Client: Which surface does the binder cover? The target is small ribosomal subunit protein bS20 from Bacillota: MANTKSAIKRAKTARKRQLRNASYKSAMKTAIKKFEAALAAGDRENLEATYRKAIRLIDKVATKGVIHPNTRDRKKSKLARKLNQALA

The starting nanobody, numbered sequentially, is: EVQLVESGGGLVQAGGSLGLSCSASGLTSRLLRMGWYRQAPGKQREFVARIHTLLPTEYADTVKGRFTISRDNAKNTVYLQMNSLKPEDTAVYYCSSKELFSAPYWGQGTLVTVSS

Structure prediction before any mutation:
Amino acid sequence: MANTKSAIKRAKTARKRQLRNASYKSAMKTAIKKFEAALAAGDRENLEATYRKAIRLIDKVATKGVIHPNTRDRKKSKLARKLNQALA
Amino acid sequence: EVQLVESGGGLVQAGGSLGLSCSASGLTSRLLRMGWYRQAPGKQREFVARIHTLLPTEYADTVKGRFTISRDNAKNTVYLQMNSLKPEDTAVYYCSSKELFSAPYWGQGTLVTVSS
């Protein structure tokens, strides 16, 4: 009984956190896609900016606890490998 | 036309230090990768060190801890500081640069001789 008000607050807080985490993941995925598109198109003008933004958002998403540090490192390594292969 | 010019080569005793530089001219944009390779007599050219705008700096295992690559973007110049030199470091050192999806550009080389 005393926790009905507390239960409503916890549910509201959990929902807000859930939406925020989904937004972070979506922004990260979009940034990765933009880098991959720039790389595939040979778009040197945008390649540096899209790479830096993708790395920044991967790190941010990990800092927010949305992805594990191991997942962060794996995603960053995959992007770096793609860029390195295009430079080979 | 991109041109790479190495300098700083010479004769040095084992245990000594030597600094190489590579000046790029004819550039109209940033280079994504610059690096150093070397070729000893009778051997194939081998990777030494590589610096990127976007990627971590890389070193061959044989030079880690002894060589340091650095870059001055304002001067379009890359440097190789070589410490604790060994006779097996004797080679012609080549500067290289590469843009995305292009063939690499090469310098003429600078000779480094490390005497025992």

Consultant: The site is mostly helical, spanning target residues A38 to R52 and A80 to A88, though the starting design has no reliable pose. All structures and binding effects here are computed, not measured. Each variant is compared with the reference, the best design so far.

Client: In which direction does L31I push predicted binding?

Consultant: Upward, so it becomes the reference. This CDR1 isoleucine makes no consistent target contact, so contacts don't explain the gain.

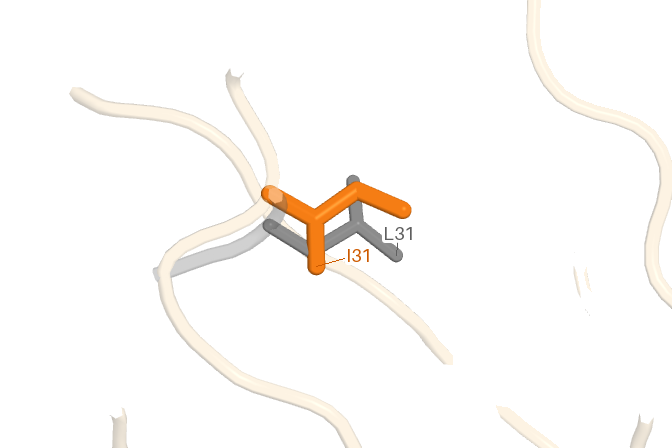
L31I, with the old side chain gray and the new orange; target residues, blue in close-ups, are too distant to appear. Each close-up shows one of several predicted models, with close polar atoms joined by dashes; the text follows the consensus of the predictions, so the two can differ.

Client: Say we engineer F101T into CDR3. Gain, loss or no real change?

Consultant: A predicted loss. F101 rests against the target's A86, and their backbones hydrogen-bond. Threonine leaves the pose uncertain, perhaps because it offers less nonpolar surface.

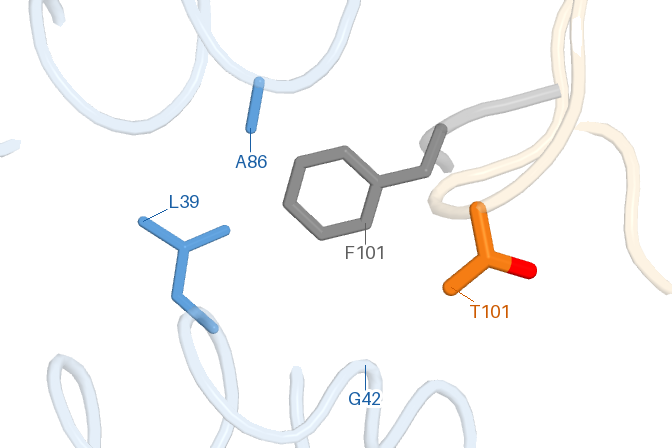
F101T with target L39, G42 and A86.

Client: Is binding impaired by P104A?

Consultant: No, it's predicted to be preserved, and the reference stands. Neither residue touches the target steadily from this CDR3 position.

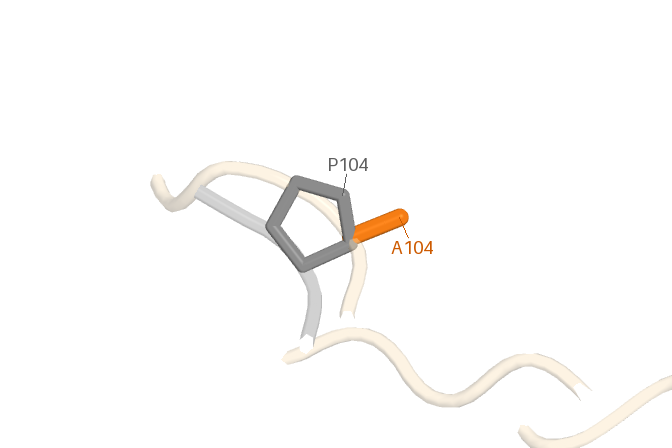
P104A, with no target residue close enough to draw.

Client: Is T53W likely to gain or lose affinity?

Consultant: It's predicted to lose affinity. T53, in CDR2, has a backbone hydrogen bond with the target's R52. Tryptophan gives no dependable pose; its bulk may disturb the loop.

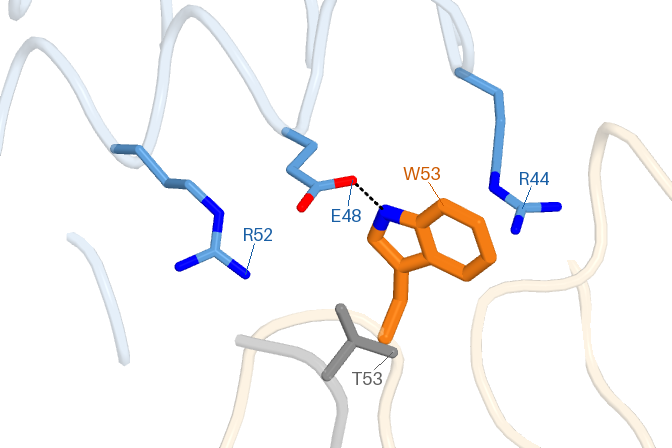
T53W with target R44, E48 and R52.

Client: Explain what K98L does to binding.

Consultant: It severely impairs modelled binding. K98, in CDR3, lies against the target's L87 and hydrogen-bonds to its backbone. Leucine's side chain cannot donate that bond, which may be why the pose becomes uncertain.

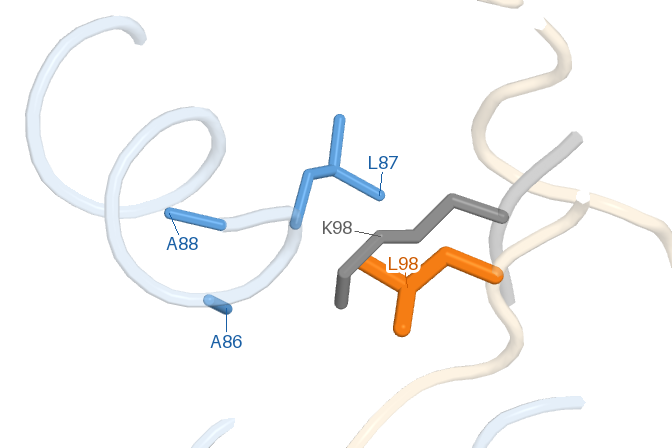
K98L with target A86, L87 and A88.

Client: Which way does L55I push binding?

Consultant: Downward, in the prediction. L55, in CDR2, nestles against target A80, L83 and N84. Isoleucine yields no clear pose, so branching nearer the backbone probably fits poorly.

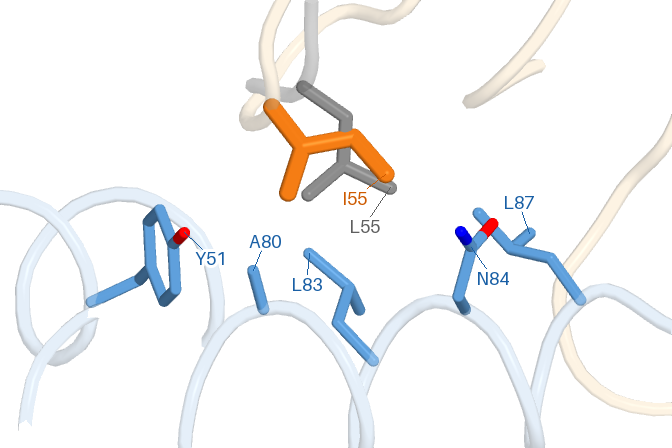
L55I with target Y51, A80, L83, N84 and L87.

Client: Say we introduce E99A. Gain, loss or neither?

Consultant: A computed loss. E99, in CDR3, forms a salt bridge with the target's R44. Alanine removes the charge and the pose turns unreliable, suggesting that the pairing helps position the loop.

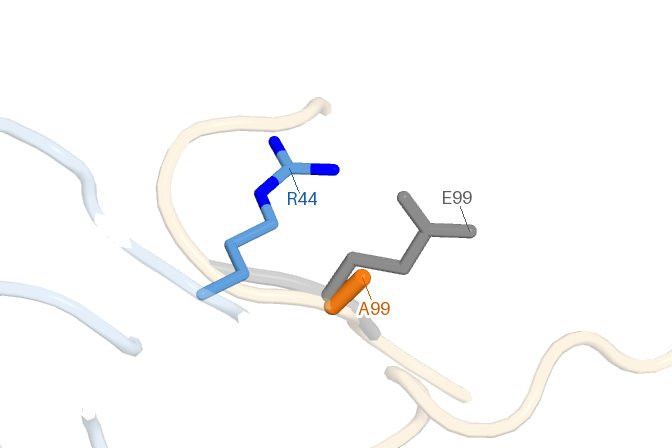
E99A with target R44.

Client: Is binding impaired by K98W?

Consultant: Yes, predicted binding falls, and the pose is unresolved. Tryptophan has a hydrogen-bond donor, but its rigid ring presumably cannot reach the target's L87 backbone as flexible lysine does.

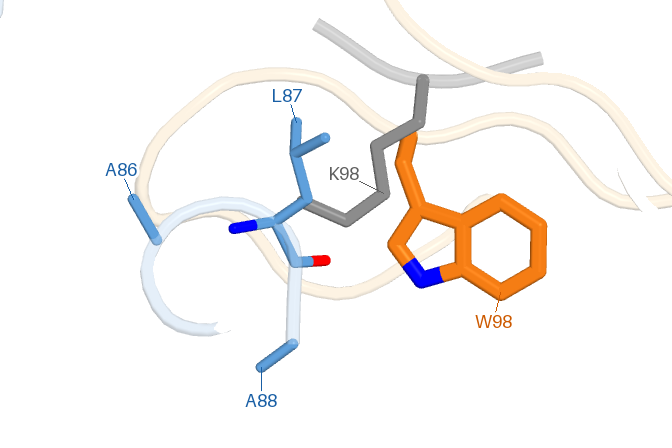
K98W with target A86, L87 and A88.

Client: Assess L32I for affinity.

Consultant: It's expected to lose affinity. L32, in CDR1, touches the target's L87, while isoleucine gives no settled pose. They are equally hydrophobic, so shape is the likely cause.

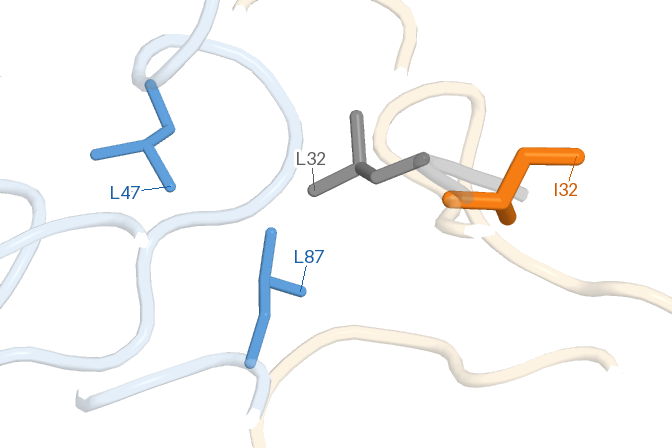
L32I with target L47 and L87.

Client: What does L100Q do to binding?

Consultant: It sharply impairs predicted binding. L100, in CDR3, sits among target L39, R44, L47 and A86. Glutamine leaves the pose in doubt, probably because its polar amide suits this largely nonpolar patch badly.

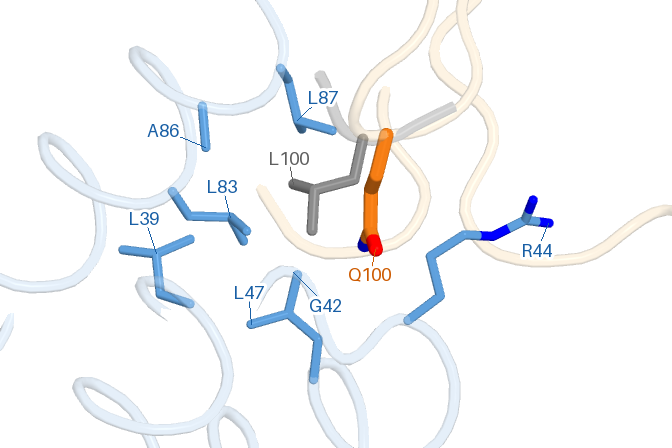
L100Q with target L39, G42, R44, L47, L83, A86 and L87.

Client: In which direction does L100W push binding?

Consultant: Downward in the model, though less than L100Q. No reliable pose replaces leucine's packing. Tryptophan is hydrophobic but may be too large for the space.

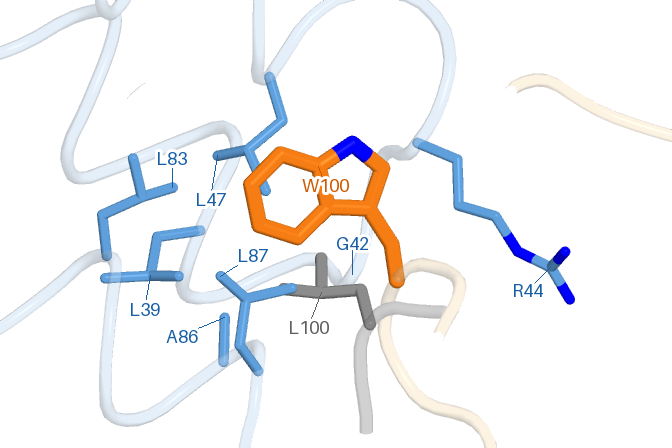
L100W with target L39, G42, R44, L47, L83, A86 and L87.

Client: Say we engineer in L55F. Gain, loss or no real change?

Consultant: A large predicted loss, with no trustworthy pose. The ring may crowd target A80, L83 and N84, where leucine fits.

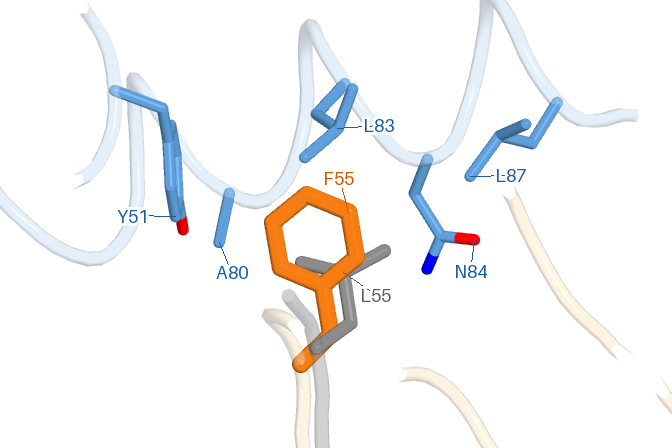
L55F laid onto the reference's pose, with target Y51, A80, L83, N84 and L87.

Client: Is binding impaired by K98I?

Consultant: Yes, heavily in the prediction, and the pose is uncertain. Like leucine, isoleucine cannot replace lysine's hydrogen bond to target L87. Hydrophobicity alone seems insufficient here.

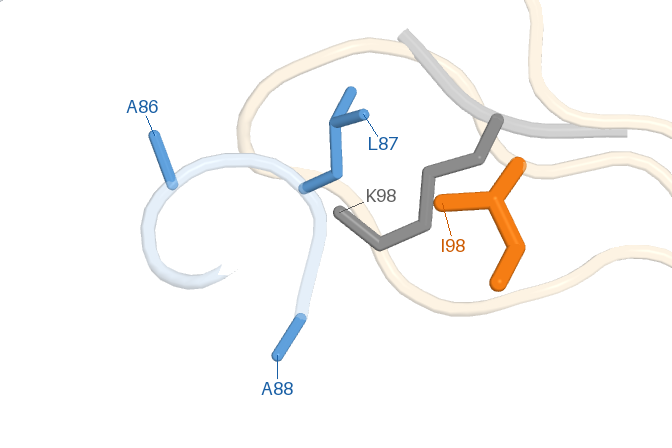
K98I with target A86, L87 and A88.

Client: Is L55A likely to gain or lose affinity?

Consultant: It's predicted to lose a great deal, without a clear pose. Alanine is probably too short to fill leucine's place against target A80, L83 and N84. With L55I and L55F, this suggests that both size and shape matter.

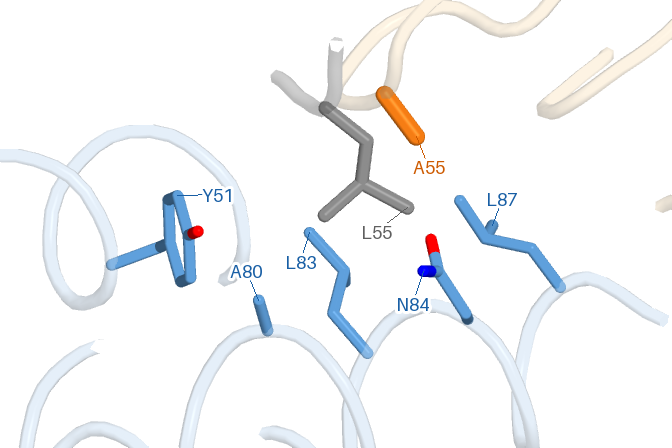
L55A with target Y51, A80, L83, N84 and L87.

Client: Explain what H52I does to binding.

Consultant: It enhances predicted binding and joins L31I in the reference. In CDR2, histidine only grazes target N84 and L87, whereas isoleucine packs against them, plausibly a better nonpolar fit. The binder's I31 now meets target L47, E48 and L83. Binder L32 leaves L87, and binder R30 moves off the like-charged R44, which may ease repulsion.

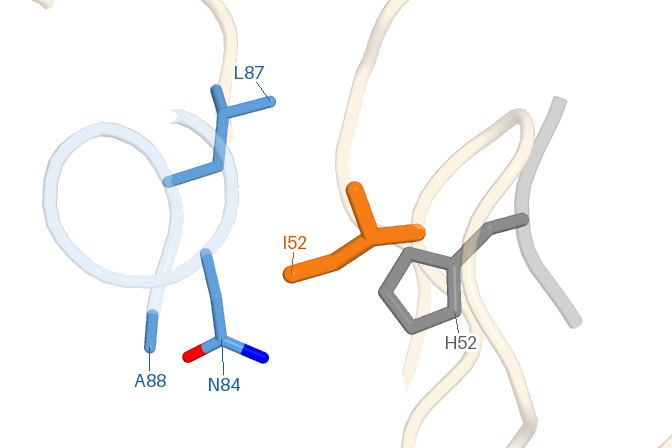
H52I with target N84, L87 and A88.

Client: Which way does R33M push binding?

Consultant: Upward, by prediction, so it's carried forward. Both residues contact the target's L87 from CDR1, but uncharged methionine may suit a leucine neighbor better. The binder's R50 and I52 also gain contact with target A88.

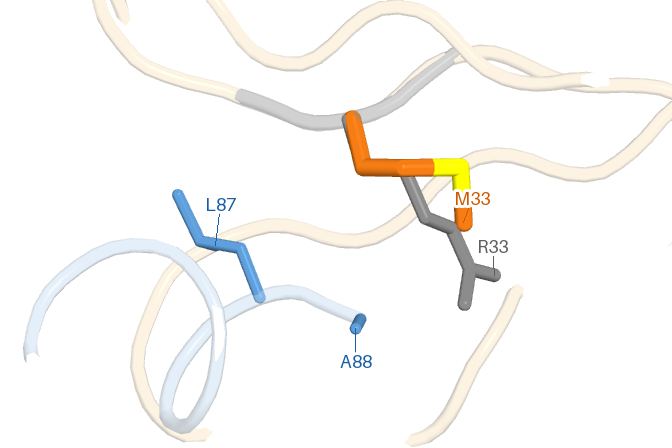
R33M with target L87 and A88.

Client: Say we introduce I52M. Gain, loss or neither?

Consultant: A large computed loss. Isoleucine touches target N84, L87 and A88; methionine keeps only L87. Binder I31, M33 and R50 lose their contacts with L83, L87 and A88 respectively. Binder L54 picks up E48 and L83, and K98 hydrogen-bonds to A88's backbone, apparently without compensating. Isoleucine's compact branching may seat the interface better.

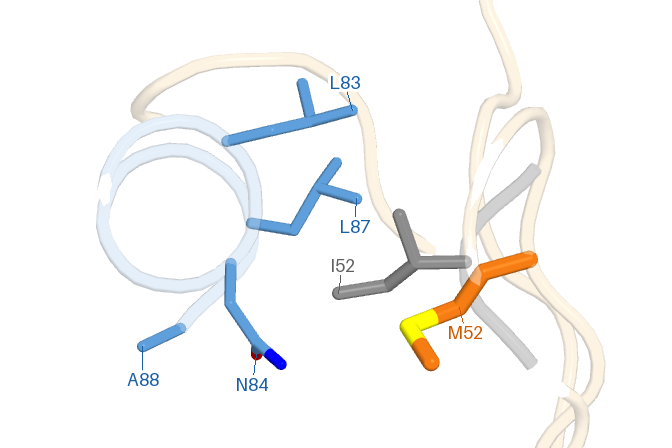
I52M with target L83, N84, L87 and A88.

Client: Is binding impaired by R30S?

Consultant: Not at all; predicted binding is enhanced, and the mutation is kept. In CDR1, arginine merely brushes the target's E48, while serine sits against it and forms a hydrogen bond. A short donor seems to fit better than a long one of opposite charge. Binder F101 also shifts from target A41 to A40.

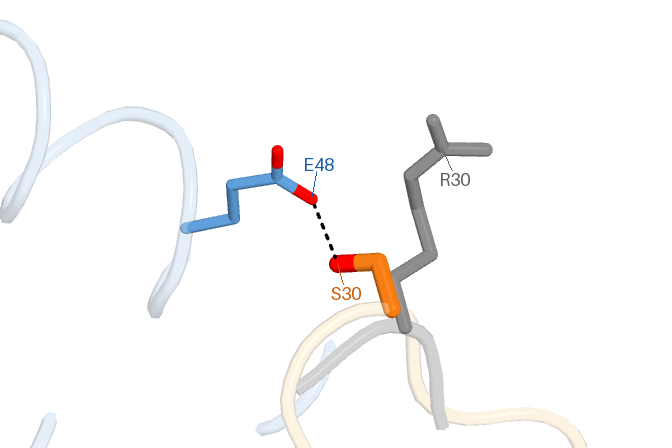
R30S with target E48.

Client: Which design is best overall?

Consultant: R30S+L31I+R33M+H52I, with a confidently modelled interface and far better predicted binding than the start: EVQLVESGGGLVQAGGSLGLSCSASGLTSSILMMGWYRQAPGKQREFVARIITLLPTEYADTVKGRFTISRDNAKNTVYLQMNSLKPEDTAVYYCSSKELFSAPYWGQGTLVTVSS

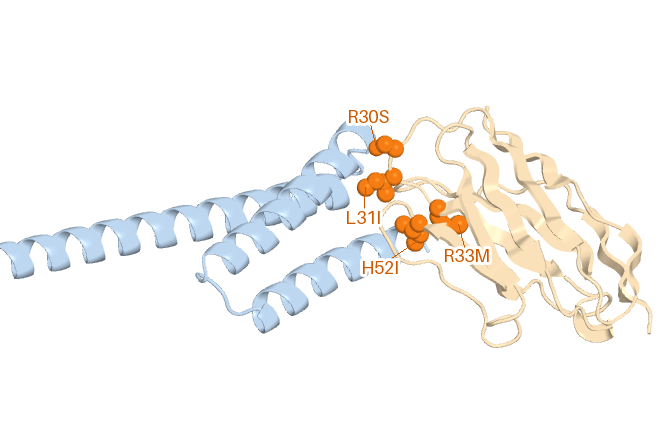
The final complex, target pale blue and binder pale orange, with side chains that differ from the start as orange spheres.

Client: What does this target want from a binder?

Consultant: The predictions favor closely fitted nonpolar side chains: binder I31 against target L47 and L83, M33 and I52 against L87, L55 against A80, L83 and N84, L100 against L39 and L47, and F101 against A40 and G42. Around these they favor specific polar partners: S30 for target E48, E99 for R44, and K98 for the C-terminal backbone, at A86 in the final model. Binder L54 on Y51 and R52, R50 on A88 and E58's hydrogen bond to N84 also appear, but are untested by mutation.

They argue against hydrophobic replacements for K98, removing E99's charge, small or polar replacements at 100 and 101, and bulky rings at 53, 55 and 100. Shrinking L55 is also disfavored, as are even the conservative swaps L32I, L55I and I52M.